Student: The target is a Cro/CI family transcriptional regulator from Pseudomonadaceae.

Target sequence: MQSCAIGERLREERERFGWNQEELGQLGGVNRNTQGKYEKGDRSPDAAYLAALAEKGVDVLYVLTGERKPQAPGDISAEETQLVTRYRRMSAEARVTIDSVSEALASFNK

Starting antibody Fv: VH: EVTLKESGPALVKPTQTLTLTCTFSGFSLTNIRIKVGWIRQPPGKALEWLANINHEDIKFYNPSLKNRLTISKDTSKNQVVLTMTNMDPVDTATYYCARVTNRGLDVWGQGTMVTVSS VL: DIQMTQSPSSLSASVGDRVTITCLASEDVYKDLAWYQQKPGKAPKLLIYAASKLQSGVPSRFSGSGSGTDYTLTISSLQPEDFATYYCQQYGTNVLTFGGGTKVEIK

A model of the two together, with the target as the first chain:
Amino acid sequence: MQSCAIGERLREERERFGWNQEELGQLGGVNRNTQGKYEKGDRSPDAAYLAALAEKGVDVLYVLTGERKPQAPGDISAEETQLVTRYRRMSAEARVTIDSVSEALASFNK
Amino acid sequence: EVTLKESGPALVKPTQTLTLTCTFSGFSLTNIRIKVGWIRQPPGKALEWLANINHEDIKFYNPSLKNRLTISKDTSKNQVVLTMTNMDPVDTATYYCARVTNRGLDVWGQGTMVTVSS
Amino acid sequence: DIQMTQSPSSLSASVGDRVTITCLASEDVYKDLAWYQQKPGKAPKLLIYAASKLQSGVPSRFSGSGSGTDYTLTISSLQPEDFATYYCQQYGTNVLTFGGGTKVEIK
Repeated sequence: MQSCAIGERLREERERFGWNQEELGQLGGVNRNTQGKYEKGDRSPDAAYLAALAEKGVDVLYVLTGERKPQAPGDISAEETQLVTRYRRMSAEARVTIDSVSEALASFNK
Repeated sequence: EVTLKESGPALVKPTQTLTLTCTFSGFSLTNIRIKVGWIRQPPGKALEWLANINHEDIKFYNPSLKNRLTISKDTSKNQVVLTMTNMDPVDTATYYCARVTNRGLDVWGQGTMVTVSS
Repeated sequence: DIQMTQSPSSLSASVGDRVTITCLASEDVYKDLAWYQQKPGKAPKLLIYAASKLQSGVPSRFSGSGSGTDYTLTISSLQPEDFATYYCQQYGTNVLTFGGGTKVEIK
């Protein structure tokens, strides 16, 4: 179950980088058959293998967990983007008001 | 649009060296996900893979032919070159270049027929 | 390295028939397997990759299945434009290998 999901995401990452199974296996220090077993979910990758892949830019956290970390510039929602857009169009005086109101509301509700 | 086109001689004499050029457009060999490969097909026969080259100039050859094959690239010209030495009439075939991805050979050139005879 | 054996080498079928072509690998290819269609005088065209995934623009009557060493291409209802030669090919190793081909002819 979890091994199968890890295997599927490992194959997804391999396809993202354009590697075949033999190529990815070599990068991780394993042969093609072991790589195939990892992707099938029949065997779990060890830490040395995953560390080697991380050095090549593979998102090993995604492979293990299924979640990617938010990236700084595109991490905000469309709704948040609109808020930032409106703020940038405001006068300096209006920005001061919005800063005060938003701080108060964030502090009050939390 | 992605295209590949093979060029080279249509007729080669036995023992001569064949040089084929693949000129492609719509992609670049700077892309880590892409290789360019060569495949041949004798008339009425099956497809046979010859060689691949990737963005790092790493090369792979058909083991039965590797002593006769050389693949190289010129990334700035979007070209890949295959050289095959000591040609024999059994090497008469259509030669294709193709874009190679992790999904197989997704775009092929039209092929060029090479006849080896006296 | 990995030998690919296709069967049958040829078959005759009528429009509307269900056609099944088999590809056997000498060792597990872990679904790194593609199917190509080739019409006379033309370059091959990719149909199926990763054993079962349909390439963009390929009709849904084509499907692929299998795992391990045994793979199948199926055409659910043969059309006049499907009379061609079909090849399987493994791409899991650095040495790419094709099957011998299956010619599909009009009955």

Tutor: Every structure and outcome here comes from a computational prediction, with nothing measured in an assay.

Student: Numbering each chain sequentially, what does light-chain Asn94→Ser do?

Tutor: It ranks lower than the start, which remains the running best. Serine shortens a polar side chain in CDR-L3, but neither design is placed reliably on the target, so contacts cannot explain the difference.

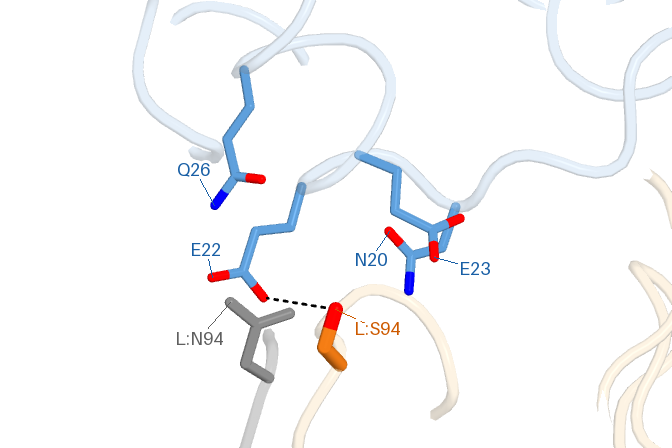
Light-chain Asn94→Ser, with the old side chain gray, the new one orange, and target Asn20, Glu22, Glu23 and Gln26 blue. Each close-up shows one of several predicted models, with close polar atoms joined by dashes; the text goes by what most predictions agree on, which may be fewer bonds.

Student: What about light-chain Tyr91→Gly + Gly92→Tyr?

Tutor: Predicted binding is weaker than for the start. The aromatic ring moves one position along CDR-L3, and the complex stays too uncertain to interpret.

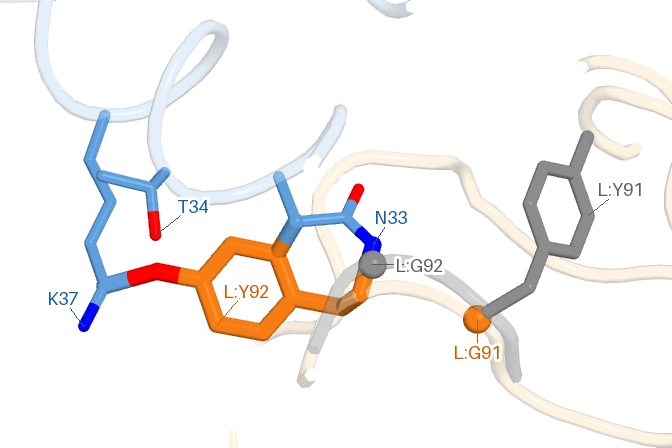
Light-chain Tyr91→Gly + Gly92→Tyr with target Asn33, Thr34 and Lys37, the old binder overlaid on the new pose.

Student: And heavy-chain Asn31→Asp?

Tutor: This design ranks higher and becomes the running best. The CDR-H1 aspartate makes no lasting contact with the target, so no direct interaction explains the gain. A longer-range effect of its negative charge is one possibility.

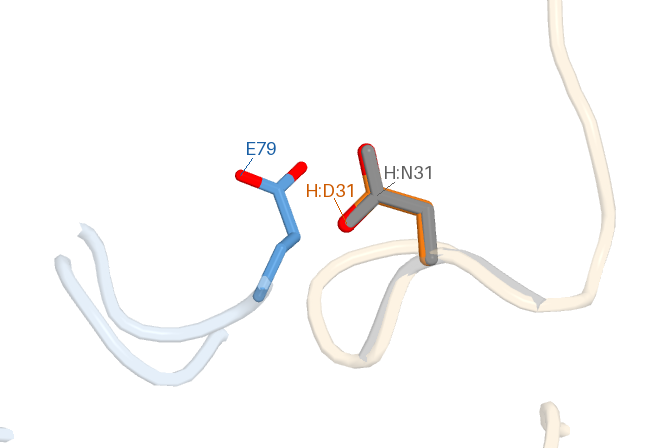
Heavy-chain Asn31→Asp with target Glu79, the old binder overlaid on the new pose.

Student: How does heavy-chain Ile32→Leu + light-chain Asp28→Glu compare?

Tutor: Predicted affinity is essentially unchanged, and neither replacement is kept. In CDR-H1, leucine rests against target Phe17 as isoleucine does. In CDR-L1, glutamate keeps the backbone hydrogen bond to target Arg32 and adds a salt bridge to target Lys40, without net benefit to the pair.

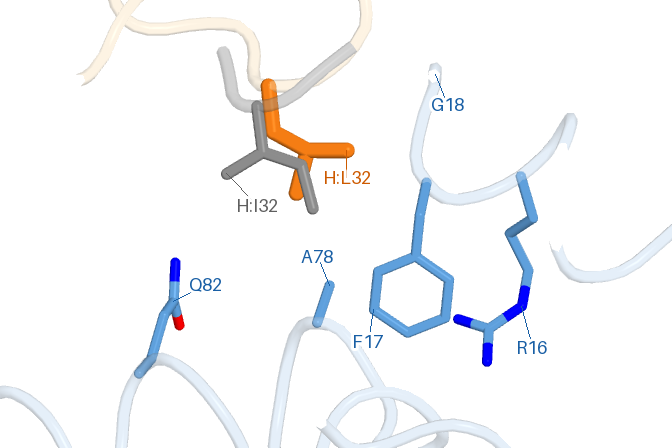
Heavy-chain Ile32→Leu with target Arg16, Phe17, Ala78 and Gln82.

Student: What happens with light-chain Glu27→Tyr + Asn94→Tyr?

Tutor: It ranks far lower, and the binder no longer has a dependable placement. In the running best, Glu27 of CDR-L1 forms a salt bridge with target Arg32, while Asn94 hydrogen-bonds to target Asn20 and lies against target Glu22, with a backbone hydrogen bond there too. Lost charge at one site or added bulk at the other could be responsible.

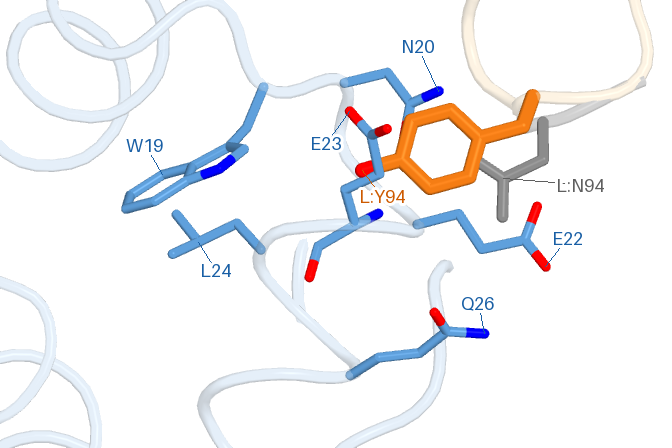
Light-chain Asn94→Tyr overlaid on the earlier pose, with target Asn20, Glu22, Glu23 and Gln26.

Student: And light-chain Asp28→Ser + Gly92→Leu?

Tutor: Predicted binding is much weaker, and the new contacts are uncertain. Both original residues use their backbones: Asp28 hydrogen-bonds to target Arg32, and Gly92 to the main chain of target Gln21 and Glu22. A branched hydrophobic leucine may fit this close polar approach poorly, though its effect is not isolated.

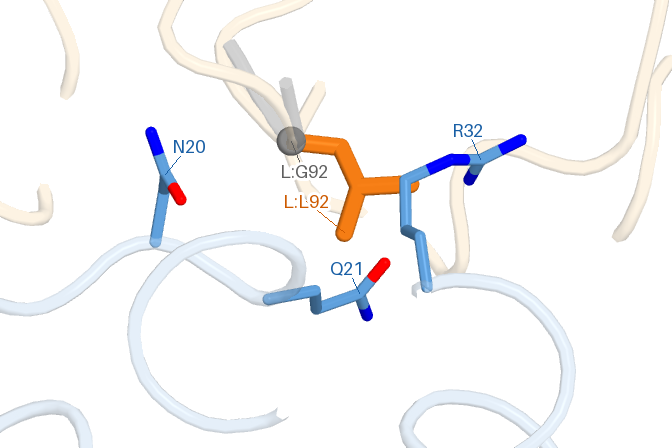
Light-chain Gly92→Leu overlaid on the earlier pose, with target Asn20, Gln21 and Arg32.

Student: What about heavy-chain Ile58→Lys + light-chain Val29→Thr?

Tutor: The pair is predicted to strengthen binding, and both carry forward. In CDR-H2, Ile58 has no regular partner, whereas lysine forms a salt bridge with target Glu23. In CDR-L1, Val29 only grazes target Gln21 and Arg32, whereas threonine makes a backbone hydrogen bond to Gln21. Heavy-chain Ile32, Glu56 and Phe60 also gain contacts with target Glu79, Arg86 and Glu23, respectively, so the benefit may be spread widely.

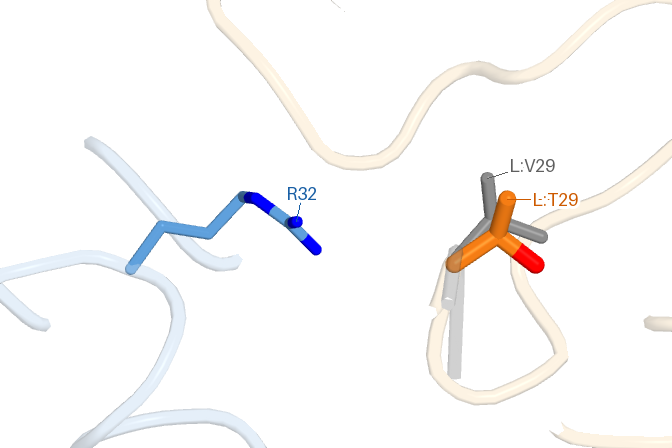
Light-chain Val29→Thr with target Arg32.

Student: How does heavy-chain Asp31→Arg + light-chain Asp32→Lys fare?

Tutor: It is far inferior by the score, with no trustworthy arrangement of the complex. Arginine might be expected to relieve repulsion between heavy-chain Asp31 and target Glu79. But light-chain Asp32, in CDR-L1, forms salt bridges with target Arg11 and Arg14 and a hydrogen bond to target Gln21. Lysine would bring positive charge to those arginines, plausibly outweighing any relief.

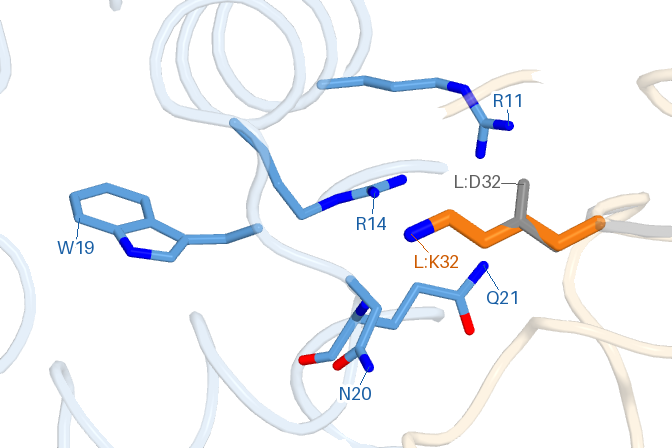
Light-chain Asp32→Lys overlaid on the earlier pose, with target Arg11, Arg14 and Gln21.

Student: And heavy-chain Lys58→Asn + light-chain Asp32→Asn?

Tutor: Predicted affinity is much lower. Light-chain Asn32 still hydrogen-bonds to target Gln21, but the two neutral amides give up the salt bridges to target Arg11, Arg14 and Glu23. Heavy-chain Ile32, Glu56 and Phe60 lose contacts too. This suggests that polarity cannot stand in for charge at one or both sites.

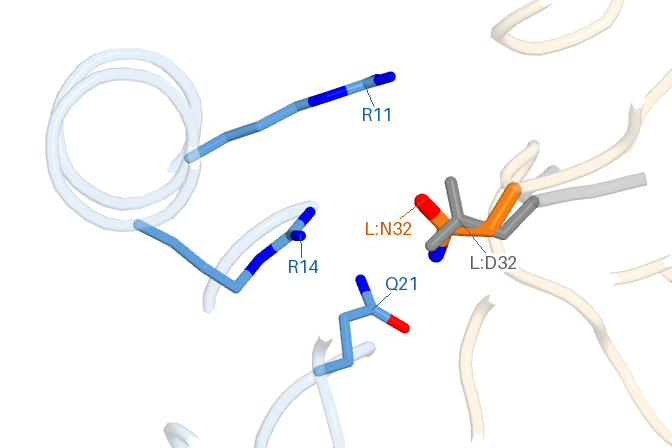
Light-chain Asp32→Asn with target Arg11, Arg14 and Gln21.

Student: What does heavy-chain Asn102→Ser + light-chain Gly92→Asn do?

Tutor: Predicted binding is stronger, making this the running best. Asn92 keeps the main-chain bond with target Glu22, nestles against target Gln21, and hydrogen-bonds to both Gln21 and target Arg32. In CDR-H3, Ser102 still leans on target Glu15 but lacks asparagine's hydrogen bond to its backbone.

Nearby, light-chain Tyr30 gains a hydrogen bond to target Asn33 while losing contacts with target Arg11 and Arg32, and light-chain Thr29 loses its bond to Gln21. The new amide at 92 is a plausible source of the gain, but the serine may contribute.

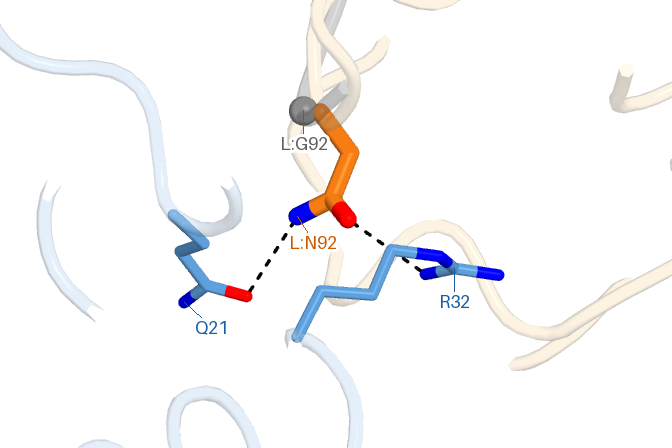
Light-chain Gly92→Asn with target Gln21 and Arg32.

Student: What about light-chain Asp28→Trp + Tyr30→His?

Tutor: That design ranks lower. Tryptophan preserves the backbone bond to target Arg32, and histidine the hydrogen bond to target Asn33. However, Tyr30 lies across target Gln21, Asn33, Gly36 and Lys40, while the smaller histidine packs against Gly36 alone. Light-chain Asn92 also loses its packing with Gln21, so reduced surface contact may explain the drop.

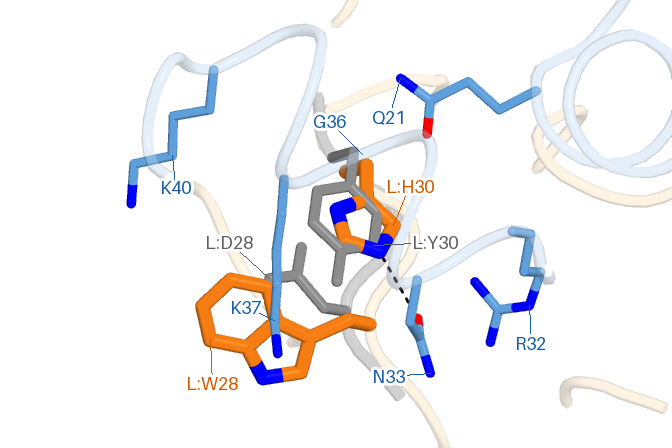
Light-chain Asp28→Trp + Tyr30→His with target Gln21, Arg32, Asn33, Gly36 and Lys40.

Student: And heavy-chain Lys35→Val + light-chain Asn94→Asp?

Tutor: These are predicted to weaken binding greatly, leaving the binder's position unresolved. Valine cannot supply the salt bridge that Lys35, in CDR-H1, makes with target Glu23. Aspartate resembles Asn94 in shape but would put negative charge beside target Glu22. Either change could suit this acidic patch badly.

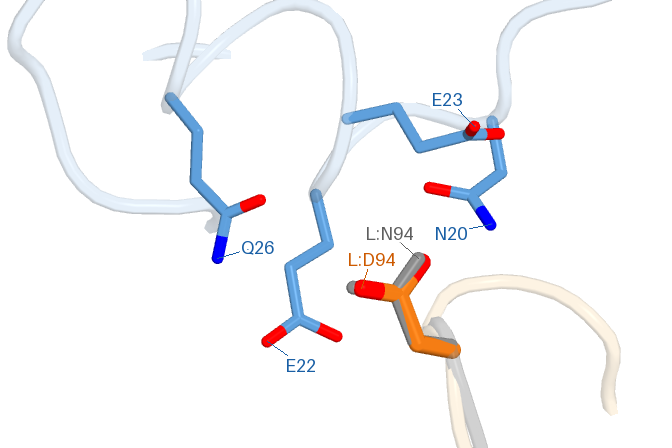
Light-chain Asn94→Asp overlaid on the earlier pose, with target Asn20, Glu22, Glu23 and Gln26.

Student: How does light-chain Asn92→Thr compare?

Tutor: It is inferior by the score. Threonine keeps the hydrogen bonds to target Gln21, Arg32 and Glu22, but packs against Arg32 instead of Gln21. Light-chain Tyr30 and Asp32 gain polar contacts, while heavy-chain Lys58 loses its salt bridge to target Glu23. This single replacement shows a predicted preference for asparagine, though the mixed contact changes offer no clear cause.

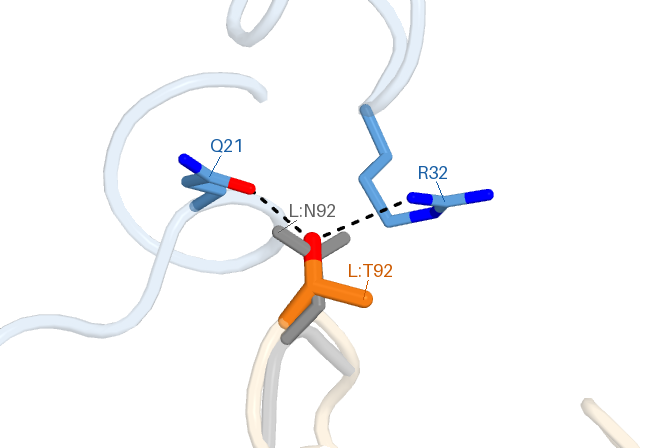
Light-chain Asn92→Thr with target Gln21 and Arg32.

Student: What happens with heavy-chain His55→Glu + Glu56→Tyr?

Tutor: Predicted affinity is far lower. In the running best, both CDR-H2 residues merely brush target Arg86. The new Glu55 hydrogen-bonds to target Trp19, and Tyr56 skims target Trp19 and Gln82. Heavy-chain Ser102 and light-chain Asp32 gain contacts, but heavy-chain Ile32 loses its packing with target Phe17, and heavy-chain Lys58 and Phe60 lose their hold on target Glu23. Those losses may outweigh the additions.

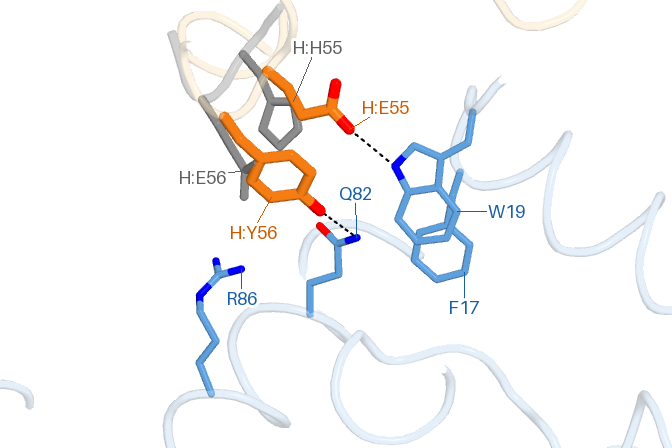
Heavy-chain His55→Glu + Glu56→Tyr with target Phe17, Trp19, Gln82 and Arg86.

Student: And heavy-chain Lys35→Thr + Ser102→Lys?

Tutor: It ranks much lower. Lys102 sits against target Glu15 as serine does, forming no salt bridge, while the short Thr35 loses the bridge to target Glu23. Heavy-chain Ile32 also loses its packing with target Phe17, and light-chain Asn92 its main-chain bond with target Glu22. A positive charge elsewhere apparently cannot replace the one at 35.

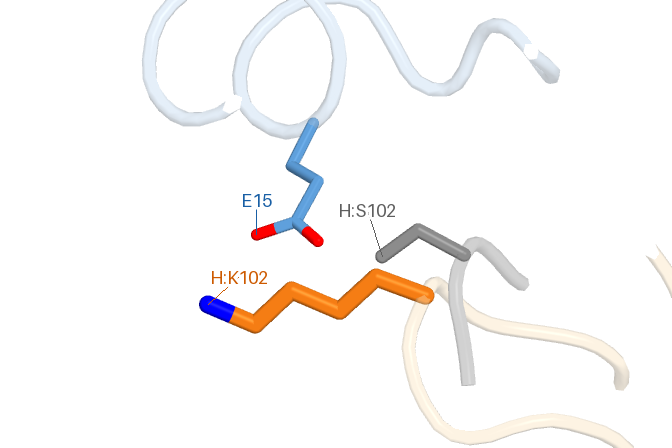
Heavy-chain Ser102→Lys with target Glu15.

Student: What does light-chain Asp32→Pro + Tyr91→Ile do?

Tutor: The pair is predicted to weaken binding sharply. Proline forfeits the salt bridge to target Arg11 and only grazes target Gln21, while either residue at 91 makes scant contact with target Asn20. Light-chain Tyr30 and Asn92 lose hydrogen bonds to target Asn33 and Arg32, respectively. Lost charge or an altered loop shape could account for this.

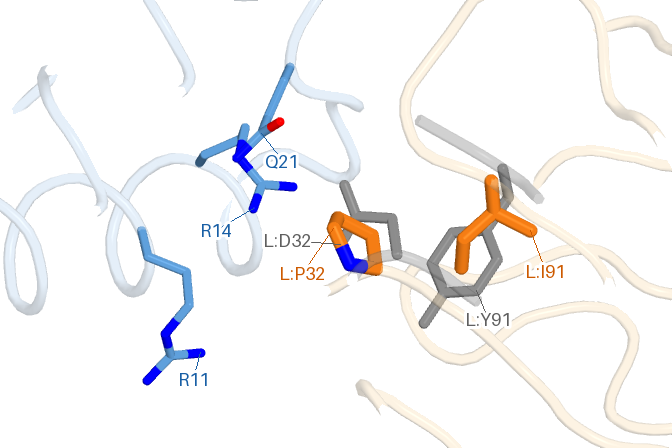
Light-chain Asp32→Pro + Tyr91→Ile with target Arg11, Arg14 and Gln21.

Student: What about light-chain Asn92→Leu + Asn94→Leu?

Tutor: Predicted binding is far weaker, and no reliable complex emerges. Leucine is close to asparagine in size, but its side chain cannot hydrogen-bond. That probably undermines the network these two positions form with target Asn20, Gln21, Glu22 and Arg32.

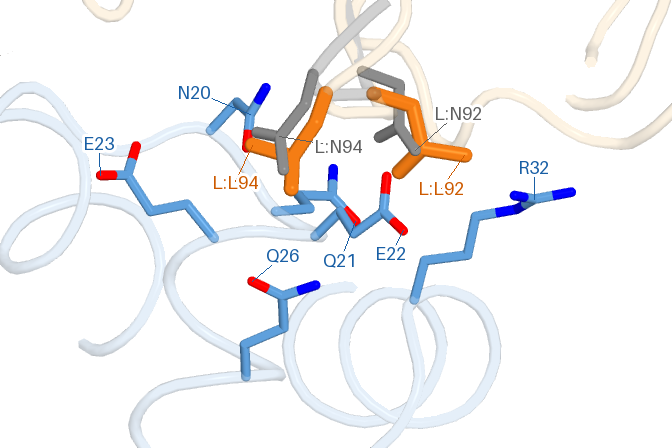
Light-chain Asn92→Leu + Asn94→Leu overlaid on the earlier pose, with target Asn20, Gln21, Glu22 and Arg32.

Student: Which design ranks highest overall?

Tutor: The one carrying heavy-chain Asn31→Asp + Ile58→Lys + Asn102→Ser and light-chain Val29→Thr + Gly92→Asn. It ranks far above the start, and its interface is predicted with moderate confidence.

Its sequence: VH: EVTLKESGPALVKPTQTLTLTCTFSGFSLTDIRIKVGWIRQPPGKALEWLANINHEDKKFYNPSLKNRLTISKDTSKNQVVLTMTNMDPVDTATYYCARVTSRGLDVWGQGTMVTVSS VL: DIQMTQSPSSLSASVGDRVTITCLASEDTYKDLAWYQQKPGKAPKLLIYAASKLQSGVPSRFSGSGSGTDYTLTISSLQPEDFATYYCQQYNTNVLTFGGGTKVEIK

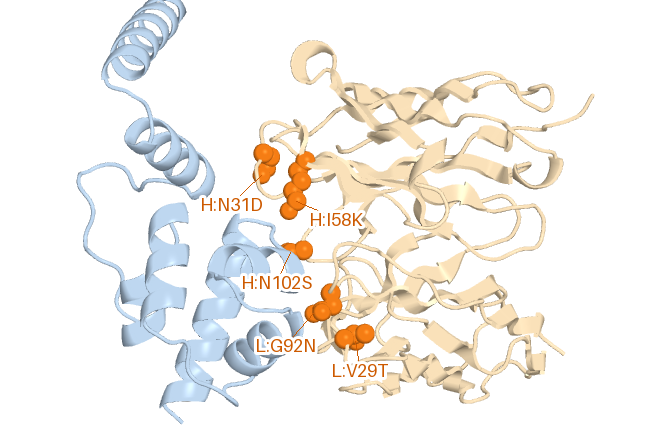
The whole final complex, with the target pale blue, the binder pale orange, and side chains that differ from the start as orange spheres.

Student: What does this target want from a binder?

Tutor: The predictions favor matched charges in specific places: heavy-chain Lys35 and Lys58 facing target Glu23, light-chain Asp32 facing target Arg11, and light-chain Glu27 facing target Arg32. They also favor neutral amides at light-chain 92 and 94, hydrogen-bonding along target Asn20 to Glu22. In single replacements, asparagine outranks threonine at 92 and serine at 94. Aspartate likewise outranks asparagine at heavy-chain 31, for unclear reasons.

The modelled packing calls for a broad aromatic ring at light-chain 30, heavy-chain Phe60 against target Glu23, and a hydrophobic side chain at heavy-chain 32 against target Phe17, where leucine also seems tolerated.

Most replacements come in pairs, so their individual roles remain inferences. With that caution, the predictions argue against removing or reversing the matched charges, putting leucine or tyrosine at light-chain 92 or 94, placing an acid beside target Glu22, or gaining new contacts at the expense of those with target Phe17 and Glu23.